Replacements in an antibody Fv against a Bacteroidales DUF4248 protein

Target, a DUF4248 domain-containing protein from Bacteroidales: MKNVIFKTRAYGWQELAILYAPDLTPESAAKRLTAWVNVNPALPQALKVVGWRKGQRVLTPLQVKTIVDYIGEP

Starting antibody Fv: VH: QVQLVQSGAEVKKPGSSVKVSCKASGYIFTIYDIHWVRQAPGQGLEWMGIIDTLDGAAYYNQRFKGRVTITADESTSTAYMELSSLRSEDTAVYYCARSEGPPGKKEYWGQGTLVTVSS VL: DIVMTQTPLSLSVTPGQPASISCRSSQSLLLTEDIYALHWYLQKPGQSPQLLIYKGSRRASGVPDRFSGSGSGTDFTLKISRVEAEDVGVYYCMQNLGGSSTFGQGTKLEIK

Folding the sequences together gives this model.
């Protein structure tokens, strides 16, 4: 069995959050992902540059890639 | 340095309660959750529950529901586990552990707290 | 509850030989594609547990590449390609799907 390769595609915010924090409910995981994004000094602005808006429920592949580049693969 | 330091060993009588503390340092307390796991002498690991340190919600293993209360105090960066109506089979080492987070390559565990329940 | 069943419960291995530990869950642990809410821990004598493998197949920081995890759905395997004296301890699989976690019974590994 090969190492798992995370596919950079569109994800829902909760969908992506569960991959990072599978031990939480979808709602709690979403809040946790927000906290991880916000604690990173440069990531919130990097997301704005690629079109992310607060409250966005579905992320573009570029927005997903941006998150992964800063905090790593889920 | 991330560190989880637990309160000291306790000897308790059946029917009483115990409250174990877990002081976190070296990171922002609300960014990661805290799990509680116990291990009776010579036995395997048993998951007790988790606290979401961001919003204070706790989730429990159904086997302990009604006897376990897990809480957290952000101002002191400390999580607590309280087990009530103690029985001799609750004799165990109790661990706290910080959940994995991104990039998800490391977990941190407390040193364990021995709780002995004897009459 | 998701039940986690490990086999074997004990192993005695000659140094340098491979070891294999199986873990079966009562429900699928699939998160997406090939990512699973299944993790492997080692508890060395007198120590707290330490994470070895997470999300099915990913090695934790500092874990030697002789450790590998594989499997899918409900059937998972931890392999040690060449057992060393420092690998002695009890191995646990653990699932953490959906706010509830369960450990397997543990597999004690000893050097023969």
């Amino acid at each position: 069995m090969k190492n798992v390769i995370f596919k950079t595609r569109a994800y829902g915010w909760q969908e992506l959050a569960i991959l990072y924090a599978p031990d939480l409910t979808p709602e709690s995981a979403a809040k946790r992902l927000t906290a991880w994004v916000n604690v990173n000094p440069a990531l919130p602005q990097a997301l704005k540059v690629v079109g992310w808006r607060k409250g966005q429920r579905v992320l573009t592949p570029l927005q997903v890639k941006t998150i992964v580049d800063y905090i790593g693969e889920p | 340095q991330v560190q989880l330091v637990q309160s000291g060993a306790e000897v308790k009588k059946p029917g009483s309660s115990v409250k174990v503390s877990c002081k976190a340092s070296g990171y922002i307390f609300t960014i990661y959750d805290i799990h509680w796991v116990r291990q009776a002498p010579g036995q395997g690991l048993e998951w007790m529950g988790i606290i979401d340190t961001l919003d204070g919600a706790a989730y429990y293993n159904q086997r302990f529901k009604g006897r376990v209360t897990i809480t957290a105090d952000e101002s002191t960066s400390t999580a607590y586990m309280e087990l009530s109506s103690l029985r001799s089979e609750d004799t165990a080492v109790y661990y706290c552990a910080r959940s994995e987070g991104p990039p998800g390559k490391k977990e941190y565990w407390g040193q364990g707290t021995l709780v002995t329940v004897s009459s | 509850d998701i039940v986690m069943t490990q086999t074997p419960l004990s192993l005695s291995v000659t140094p340098g030989q491979p070891a294999s530990i199986s873990c079966r869950s009562s429900q699928s642990l699939l998160l997406t594609e090939d990512i699973y809410a299944l993790h492997w821990y080692l508890q060395k004598p007198g120590q707290s547990p330490q994470l070895l493998i997470y999300k099915g197949s990913r090695r934790a920081s500092g874990v030697p590449d002789r450790f590998s995890g594989s499997g899918s759905g409900t059937d998972f395997t931890l392999k040690i390609s060449r057992v060393e004296a420092e690998d002695v301890g009890v191995y646990y699989c653990m699932q953490n799907l959906g706010g509830s976690s369960t450990f397997g019974q543990g597999t004690k590994l000893e050097i023969k």

Numbering runs sequentially along each chain, not by an antibody scheme. All structures and binding effects described here are computed, and none has been measured.

The site combines target helix residues, including L19, Y20, K31, R32, A35, W36, V39 and I71, with the P22 to T25 loop and both ends of the chain. In the starting model, target R32 forms salt bridges with heavy-chain D33 and D52, while heavy-chain I31 and P102 cover nearby hydrophobic surface. Light-chain CDR-L3 pairs its backbone with that of target P22 and D23, and light-chain K55 and R58 hydrogen-bond to the backbone of target L19 and P74, respectively. Each step is compared with the reference, the best design so far, which is initially this Fv.

Step 1 is heavy-chain G101F, and it is predicted to be harmless, with no clear gain. The glycine, in CDR-H3, only grazes target W36, whereas the phenylalanine lies against target Y20 and W36. Added aromatic contact does not by itself improve the design, and the glycine stays.

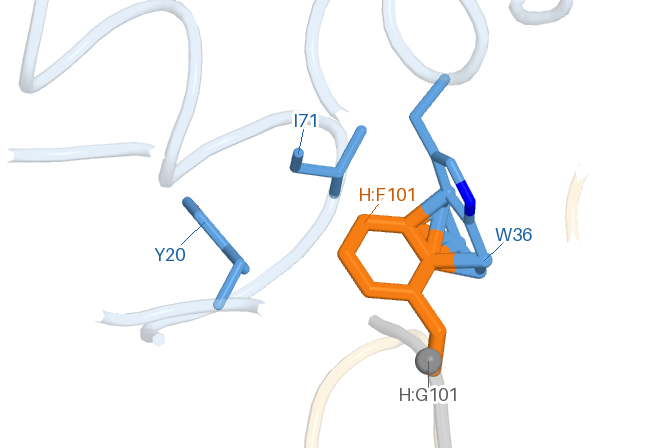
Heavy-chain G101F beside target Y20, W36 and I71, with the old side chain gray, the new one orange and target residues blue. Only one of the repeated predictions is pictured each time, with dashes for its possible hydrogen bonds; the description keeps to bonds found in a majority of the models.

Step 2, light-chain L31V/N96H, underperforms in silico. In the reference, light-chain L31 in CDR-L1 rests on target P22, and light-chain N96 in CDR-L3 meets target D23 through packing and a backbone hydrogen bond. The variant cannot be placed reliably on the target, so its contacts are unknown and neither replacement can be singled out.

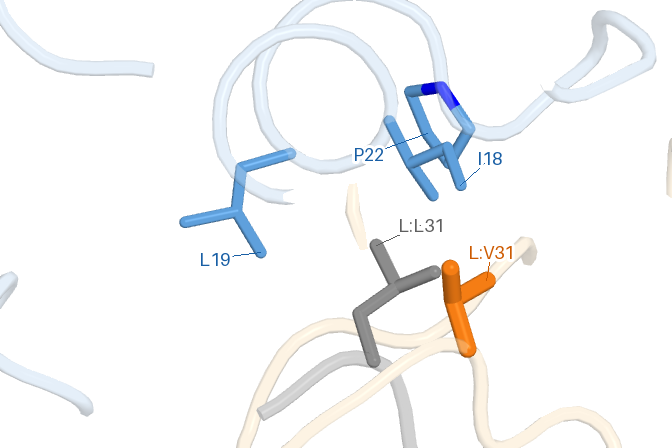
Light-chain L31V with target I18, L19 and P22.

Step 3 makes heavy-chain G101H, and the calculation is indifferent to it. Where glycine brushes target W36, histidine finds no lasting partner. Heavy-chain Y59 gains a hydrogen bond to target S28, but the reference stands.

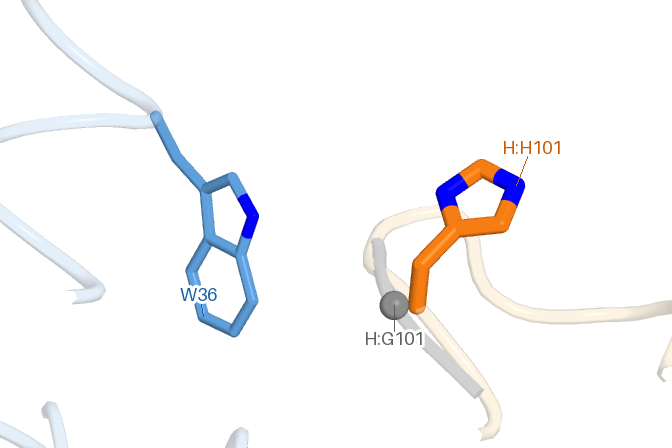
Heavy-chain G101H near target W36.

Step 4, heavy-chain L54E/P102M, is predicted to destabilize the complex greatly. The CDR-H2 leucine lies along target K31, and the CDR-H3 proline fits against target Y20, W36 and I71. No dependable arrangement emerges for the variant. Losing a rigid ring from a hydrophobic patch could be costly, as could putting a charge in place of leucine, but the effects are not separated.

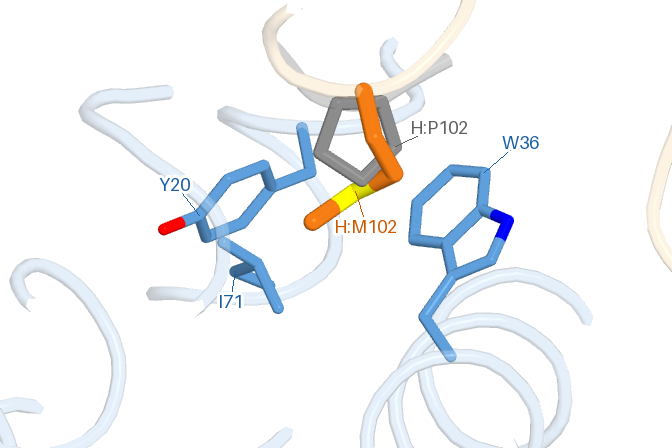
Heavy-chain P102M, overlaid on the earlier design's pose, with target Y20, W36 and I71.

Step 5 combines heavy-chain D33E with light-chain N96D and is disfavored by the calculation. The original residues form a salt bridge with target R32 and contact target D23, respectively, while the variant's position is uncertain. A longer acid may fit the arginine poorly, and a new acid may repel target D23, though both ideas are inferences.

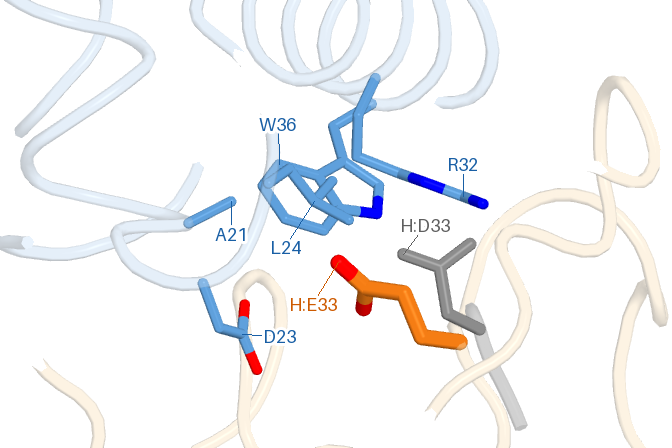
Heavy-chain D33E among target A21, D23, L24, R32 and W36.

Step 6, light-chain K55M, is far inferior by the score. This CDR-L2 lysine donates a hydrogen bond to the backbone of target L19 and leans on target P74. With methionine, the model settles on no trustworthy placement. Methionine has similar reach but no charged amino group, which suggests that the lysine's polar tip is what matters.

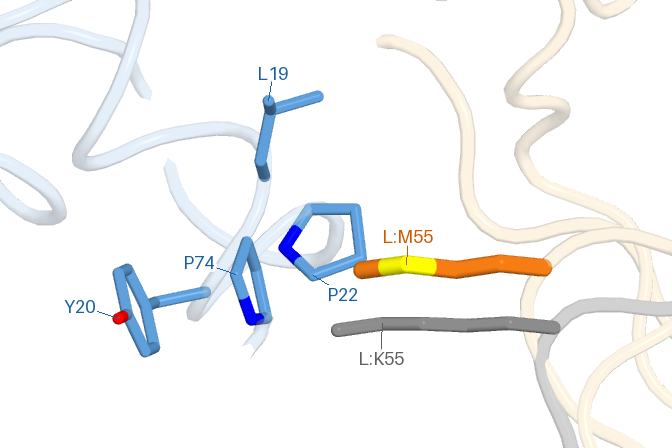
Light-chain K55M with target L19, Y20, P22 and P74.

Step 7, heavy-chain I31L, is predicted to stabilize the complex greatly. This CDR-H1 position keeps its backbone hydrogen bonds to target R32 and W36 and its packing against target A35 and V39, and now also packs against W36. Leucine branches farther from the backbone than isoleucine, which probably suits this helix face better. Nearby, heavy-chain D33 gains contact with target L24 and heavy-chain H35 with target D23, although heavy-chain D33 also approaches the like charge of target D23. The variant becomes the reference.

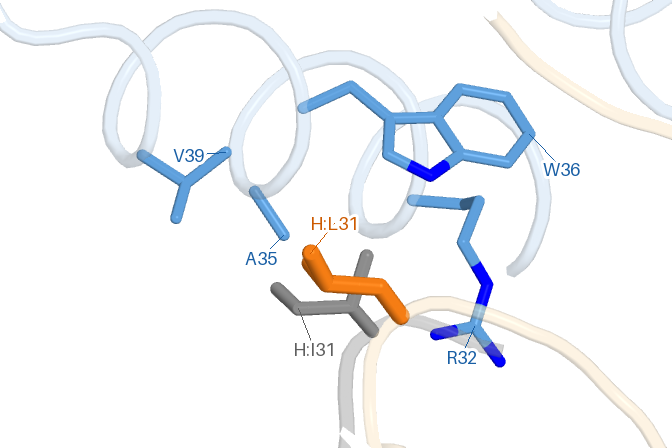
Heavy-chain I31L with target R32, A35, W36 and V39.

Step 8 makes light-chain N96H alone, and it performs on a par with the reference in silico. Histidine sits against target D23 as asparagine does, and is not kept. This hints that the loss in step 2 comes from light-chain L31V or from the pairing, although the reference has since changed.

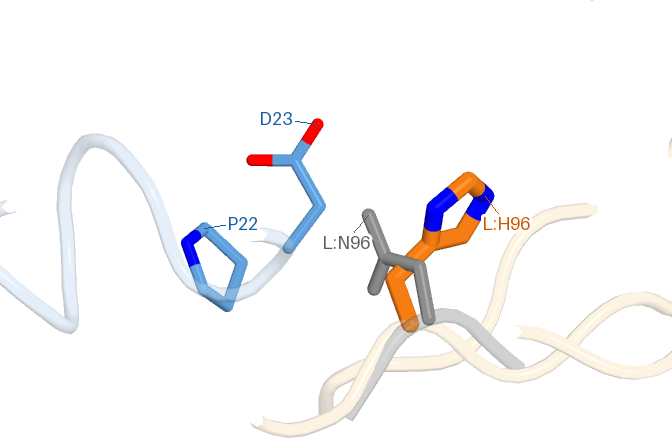
Light-chain N96H beside target P22 and D23.

Step 9 joins heavy-chain D52R and light-chain D34V, a pair predicted to be very harmful. The CDR-H2 aspartate bridges to target R32 and touches target L24, whereas arginine instead packs and hydrogen-bonds at target S28. Heavy-chain T30 also loses its bond to target R32, and heavy-chain D33 its contact with target L24. The light-chain replacement trades packing on target V4 for a faint touch of target I5, while light-chain I35 gains target L19. A positive charge beside target R32 is a plausible cause, but it is not tested alone.

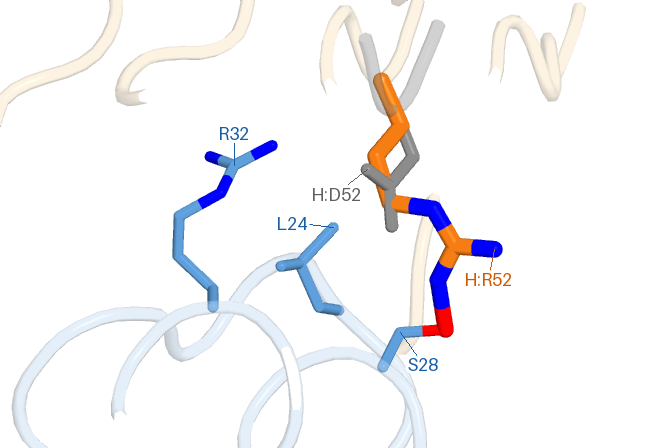
Heavy-chain D52R with target L24, S28 and R32.

In step 10, heavy-chain H35K/P103Y underperforms in silico. The histidine packs against target D23 and hydrogen-bonds to it, while lysine holds no steady contact. The CDR-H3 proline hardly reaches target I71, while tyrosine covers target V39 and I71 and bonds to the backbone of target W36. Light-chain I35 also picks up target F6. These gains may fail to offset the loss at target D23 or the loss of proline's rigidity.

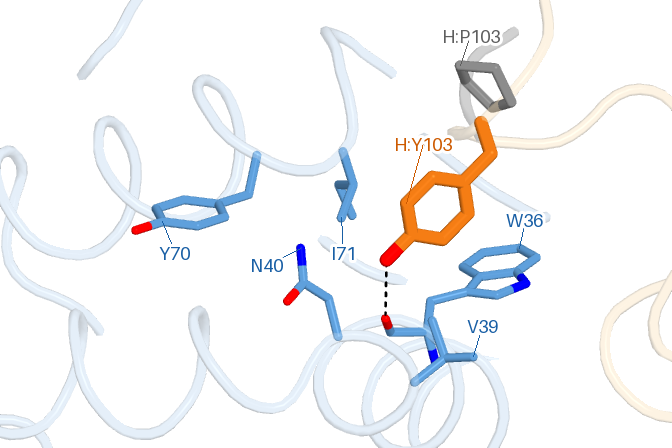
Heavy-chain P103Y among target W36, V39, N40, Y70 and I71.

Step 11, heavy-chain T30N, leaves predicted stability about where it is. Both residues hydrogen-bond to target R32 through their backbone, which probably explains why the side chain matters little. Light-chain I35 again reaches target F6, and the reference is unchanged.

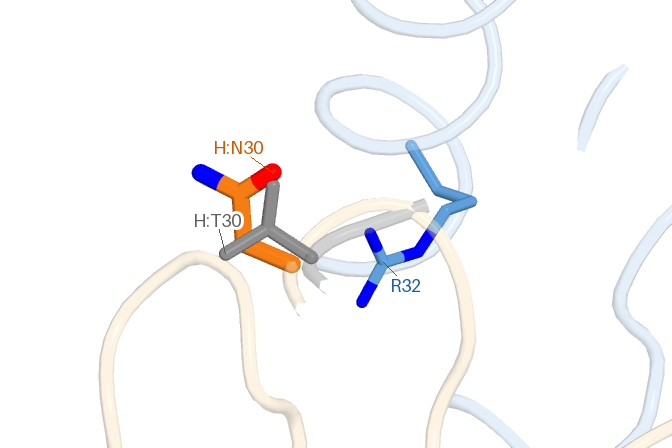
Heavy-chain T30N beside target R32.

Step 12 combines heavy-chain D55E with light-chain L31R and is favored by the calculation. The CDR-H2 aspartate scarcely reaches target S28 and K31, but glutamate, one carbon longer, lies along K31 and forms a salt bridge with it. The light-chain arginine rests on target P22 as leucine does. Light-chain N96 gains a hydrogen bond to target D23, and heavy-chain D33 no longer crowds that acid. Heavy-chain H35 loses its packing on target D23, and light-chain T32 a hydrogen bond to target R9. The salt bridge is an appealing explanation, but credit belongs to the pair, and both enter the reference.

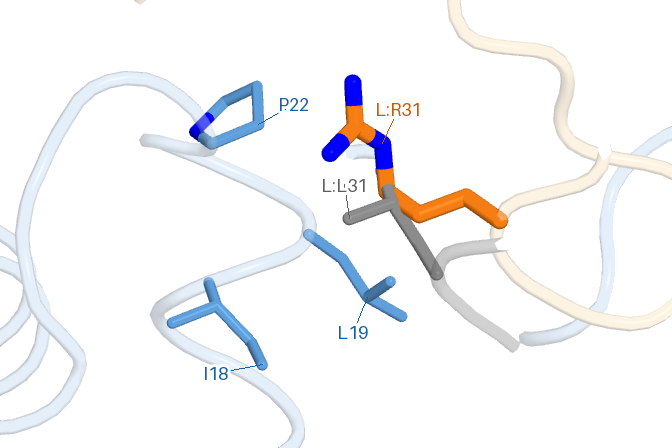
Light-chain L31R with target I18, L19 and P22.

Step 13, heavy-chain G101F with light-chain L97S, is strongly disfavored by the calculation. In place of glycine's slight touch, phenylalanine contacts target Y20, A21, R32, L33 and W36, with a backbone hydrogen bond to W36. The serine grazes target P22, where leucine has no steady contact. Heavy-chain P103 gains target Y20 and P74, and light-chain R31 bonds to the backbone of target P22. The contacts do not explain the loss. Since heavy-chain G101F is neutral in step 1, the serine, the pairing or the changed reference may be responsible.

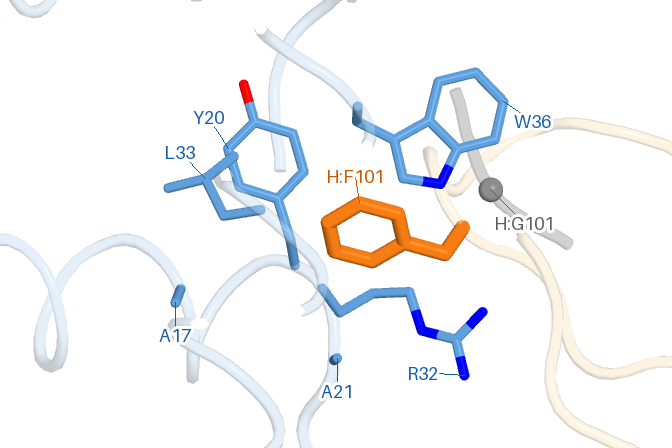
Heavy-chain G101F among target A17, Y20, A21, R32, L33 and W36.

Step 14, heavy-chain T30R/D33V, is inferior by the score. Arginine preserves the backbone bond to target R32, and valine still touches target L24 but cannot form the salt bridge to R32. Heavy-chain L54 and E55 gain contacts with target A35 and S28, respectively, and light-chain R31 with target I18. Meanwhile heavy-chain Y59 leaves target T25, and light-chain N96 loses its bond to target D23. The missing salt bridge is the likeliest cause, though not isolated here.

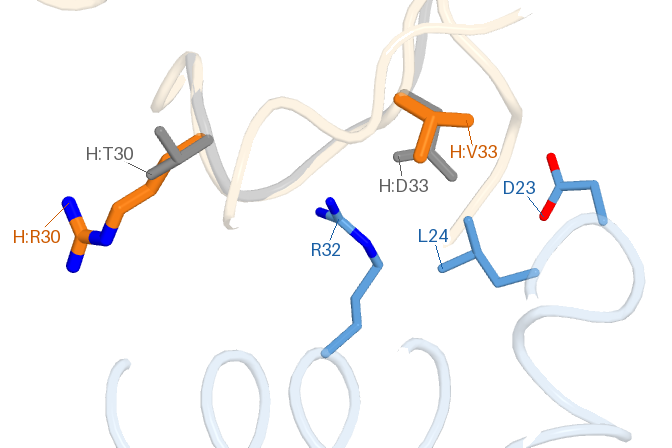
Heavy-chain T30R/D33V with target D23, L24 and R32.

Step 15 is heavy-chain G104A, predicted to be neither helpful nor harmful. Neither residue at this CDR-H3 position engages the target steadily, and the glycine is retained.

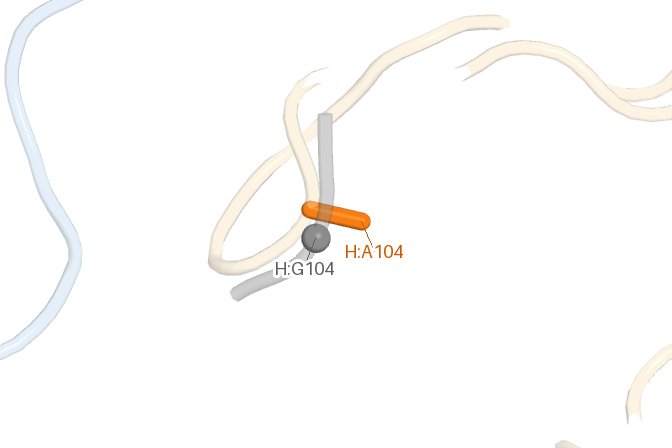
Heavy-chain G104A, with no target residue near enough to draw.

Step 16, heavy-chain D33S, is predicted to destabilize the complex. Serine hydrogen-bonds to target R32 but gives up the salt bridge and the packing on target L24. A neutral hydroxyl seems a poor substitute. Together with the paired replacements in steps 5 and 14, this suggests that both the charge and the length of aspartate suit the position.

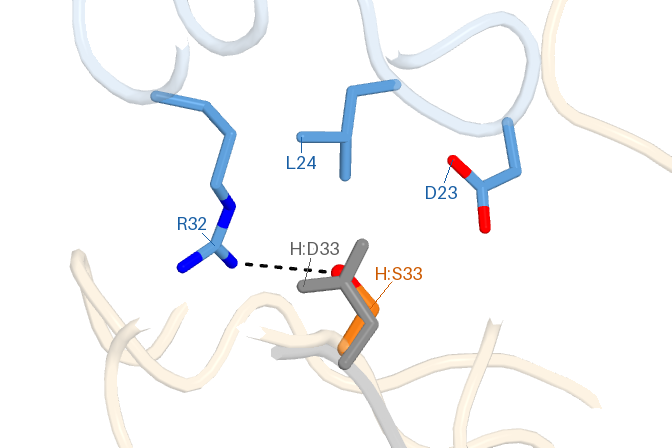
Heavy-chain D33S with target D23, L24 and R32.

In step 17, heavy-chain G101L underperforms in silico. Unlike glycine, leucine packs against target A21 and W36, and heavy-chain H35 regains its packing on target D23. However, heavy-chain L31 loses its packing on target W36, so the leucines may compete for the same tryptophan. Larger residues here are sometimes tolerated, but none improves on glycine.

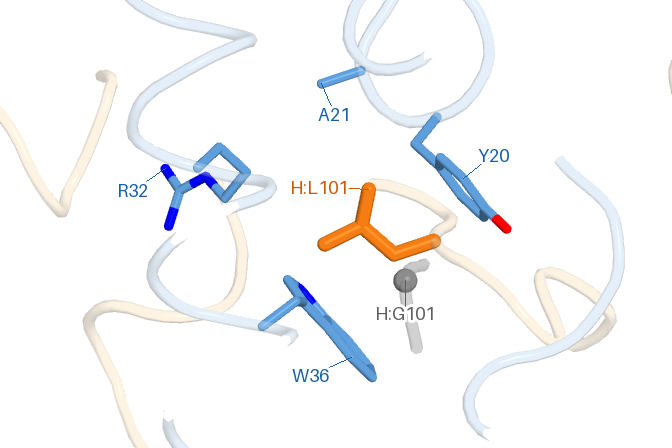
Heavy-chain G101L with target Y20, A21, R32 and W36.

Step 18 pairs heavy-chain I50V with light-chain N96L and is predicted to be harmful. The shorter valine loses isoleucine's contact with target D23, and leucine offers that acid only packing where asparagine offers a hydrogen bond. The antibody shifts on the target. Heavy-chain E55 now bonds to target S28, and light-chain R31 to the backbone of target P22 and L24. Packing is lost between heavy-chain D52 and target L24, heavy-chain Y59 and target T25, and light-chain K55 and target P74. A poorer fit around target D23 may drive the shift, through either replacement or both.

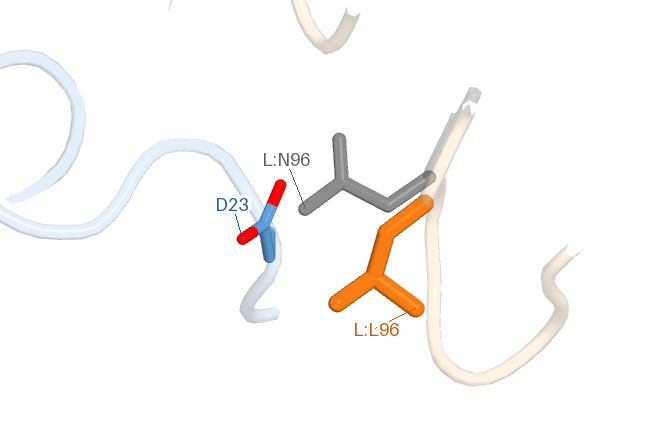
Light-chain N96L beside target D23, with the earlier antibody overlaid on the new pose.

The best design is the reference from step 12, carrying heavy-chain I31L/D55E and light-chain L31R. It far outperforms the starting Fv in silico.

Final sequence: VH: QVQLVQSGAEVKKPGSSVKVSCKASGYIFTLYDIHWVRQAPGQGLEWMGIIDTLEGAAYYNQRFKGRVTITADESTSTAYMELSSLRSEDTAVYYCARSEGPPGKKEYWGQGTLVTVSS VL: DIVMTQTPLSLSVTPGQPASISCRSSQSLLRTEDIYALHWYLQKPGQSPQLLIYKGSRRASGVPDRFSGSGSGTDFTLKISRVEAEDVGVYYCMQNLGGSSTFGQGTKLEIK

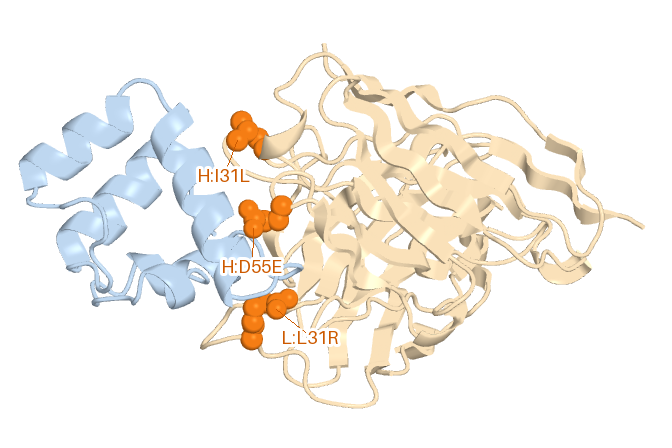
The whole final complex, with the target pale blue, the antibody pale orange and the side chains that differ from the start as orange spheres.

The predictions favor a binder that meets the target's basic helix residues with acids of suitable length: aspartates at heavy-chain 33 and 52 for target R32, and glutamate at heavy-chain 55 for target K31. That glutamate is supported only together with arginine at light-chain 31, over target P22. On the hydrophobic surface around target W36, leucine at heavy-chain 31 gives the clearest single gain, alongside the retained heavy-chain P102 and G101. The light chain is best left with lysine at 55 to bond to the backbone of target L19. Around target D23, the favored design keeps heavy-chain H35 and I50 and a neutral polar residue at light-chain 96.

The calculations argue against removing or reversing the negative charge around target R32, stripping the amino group from light-chain K55, or adding CDR-H3 bulk that displaces existing packing. Heavy-chain 30 and 104 tolerate the modest replacements tried alone. Extra contacts are a poor guide on this target, where the predicted gains come from adjusting side chains already at the interface while its main polar anchors stay in place.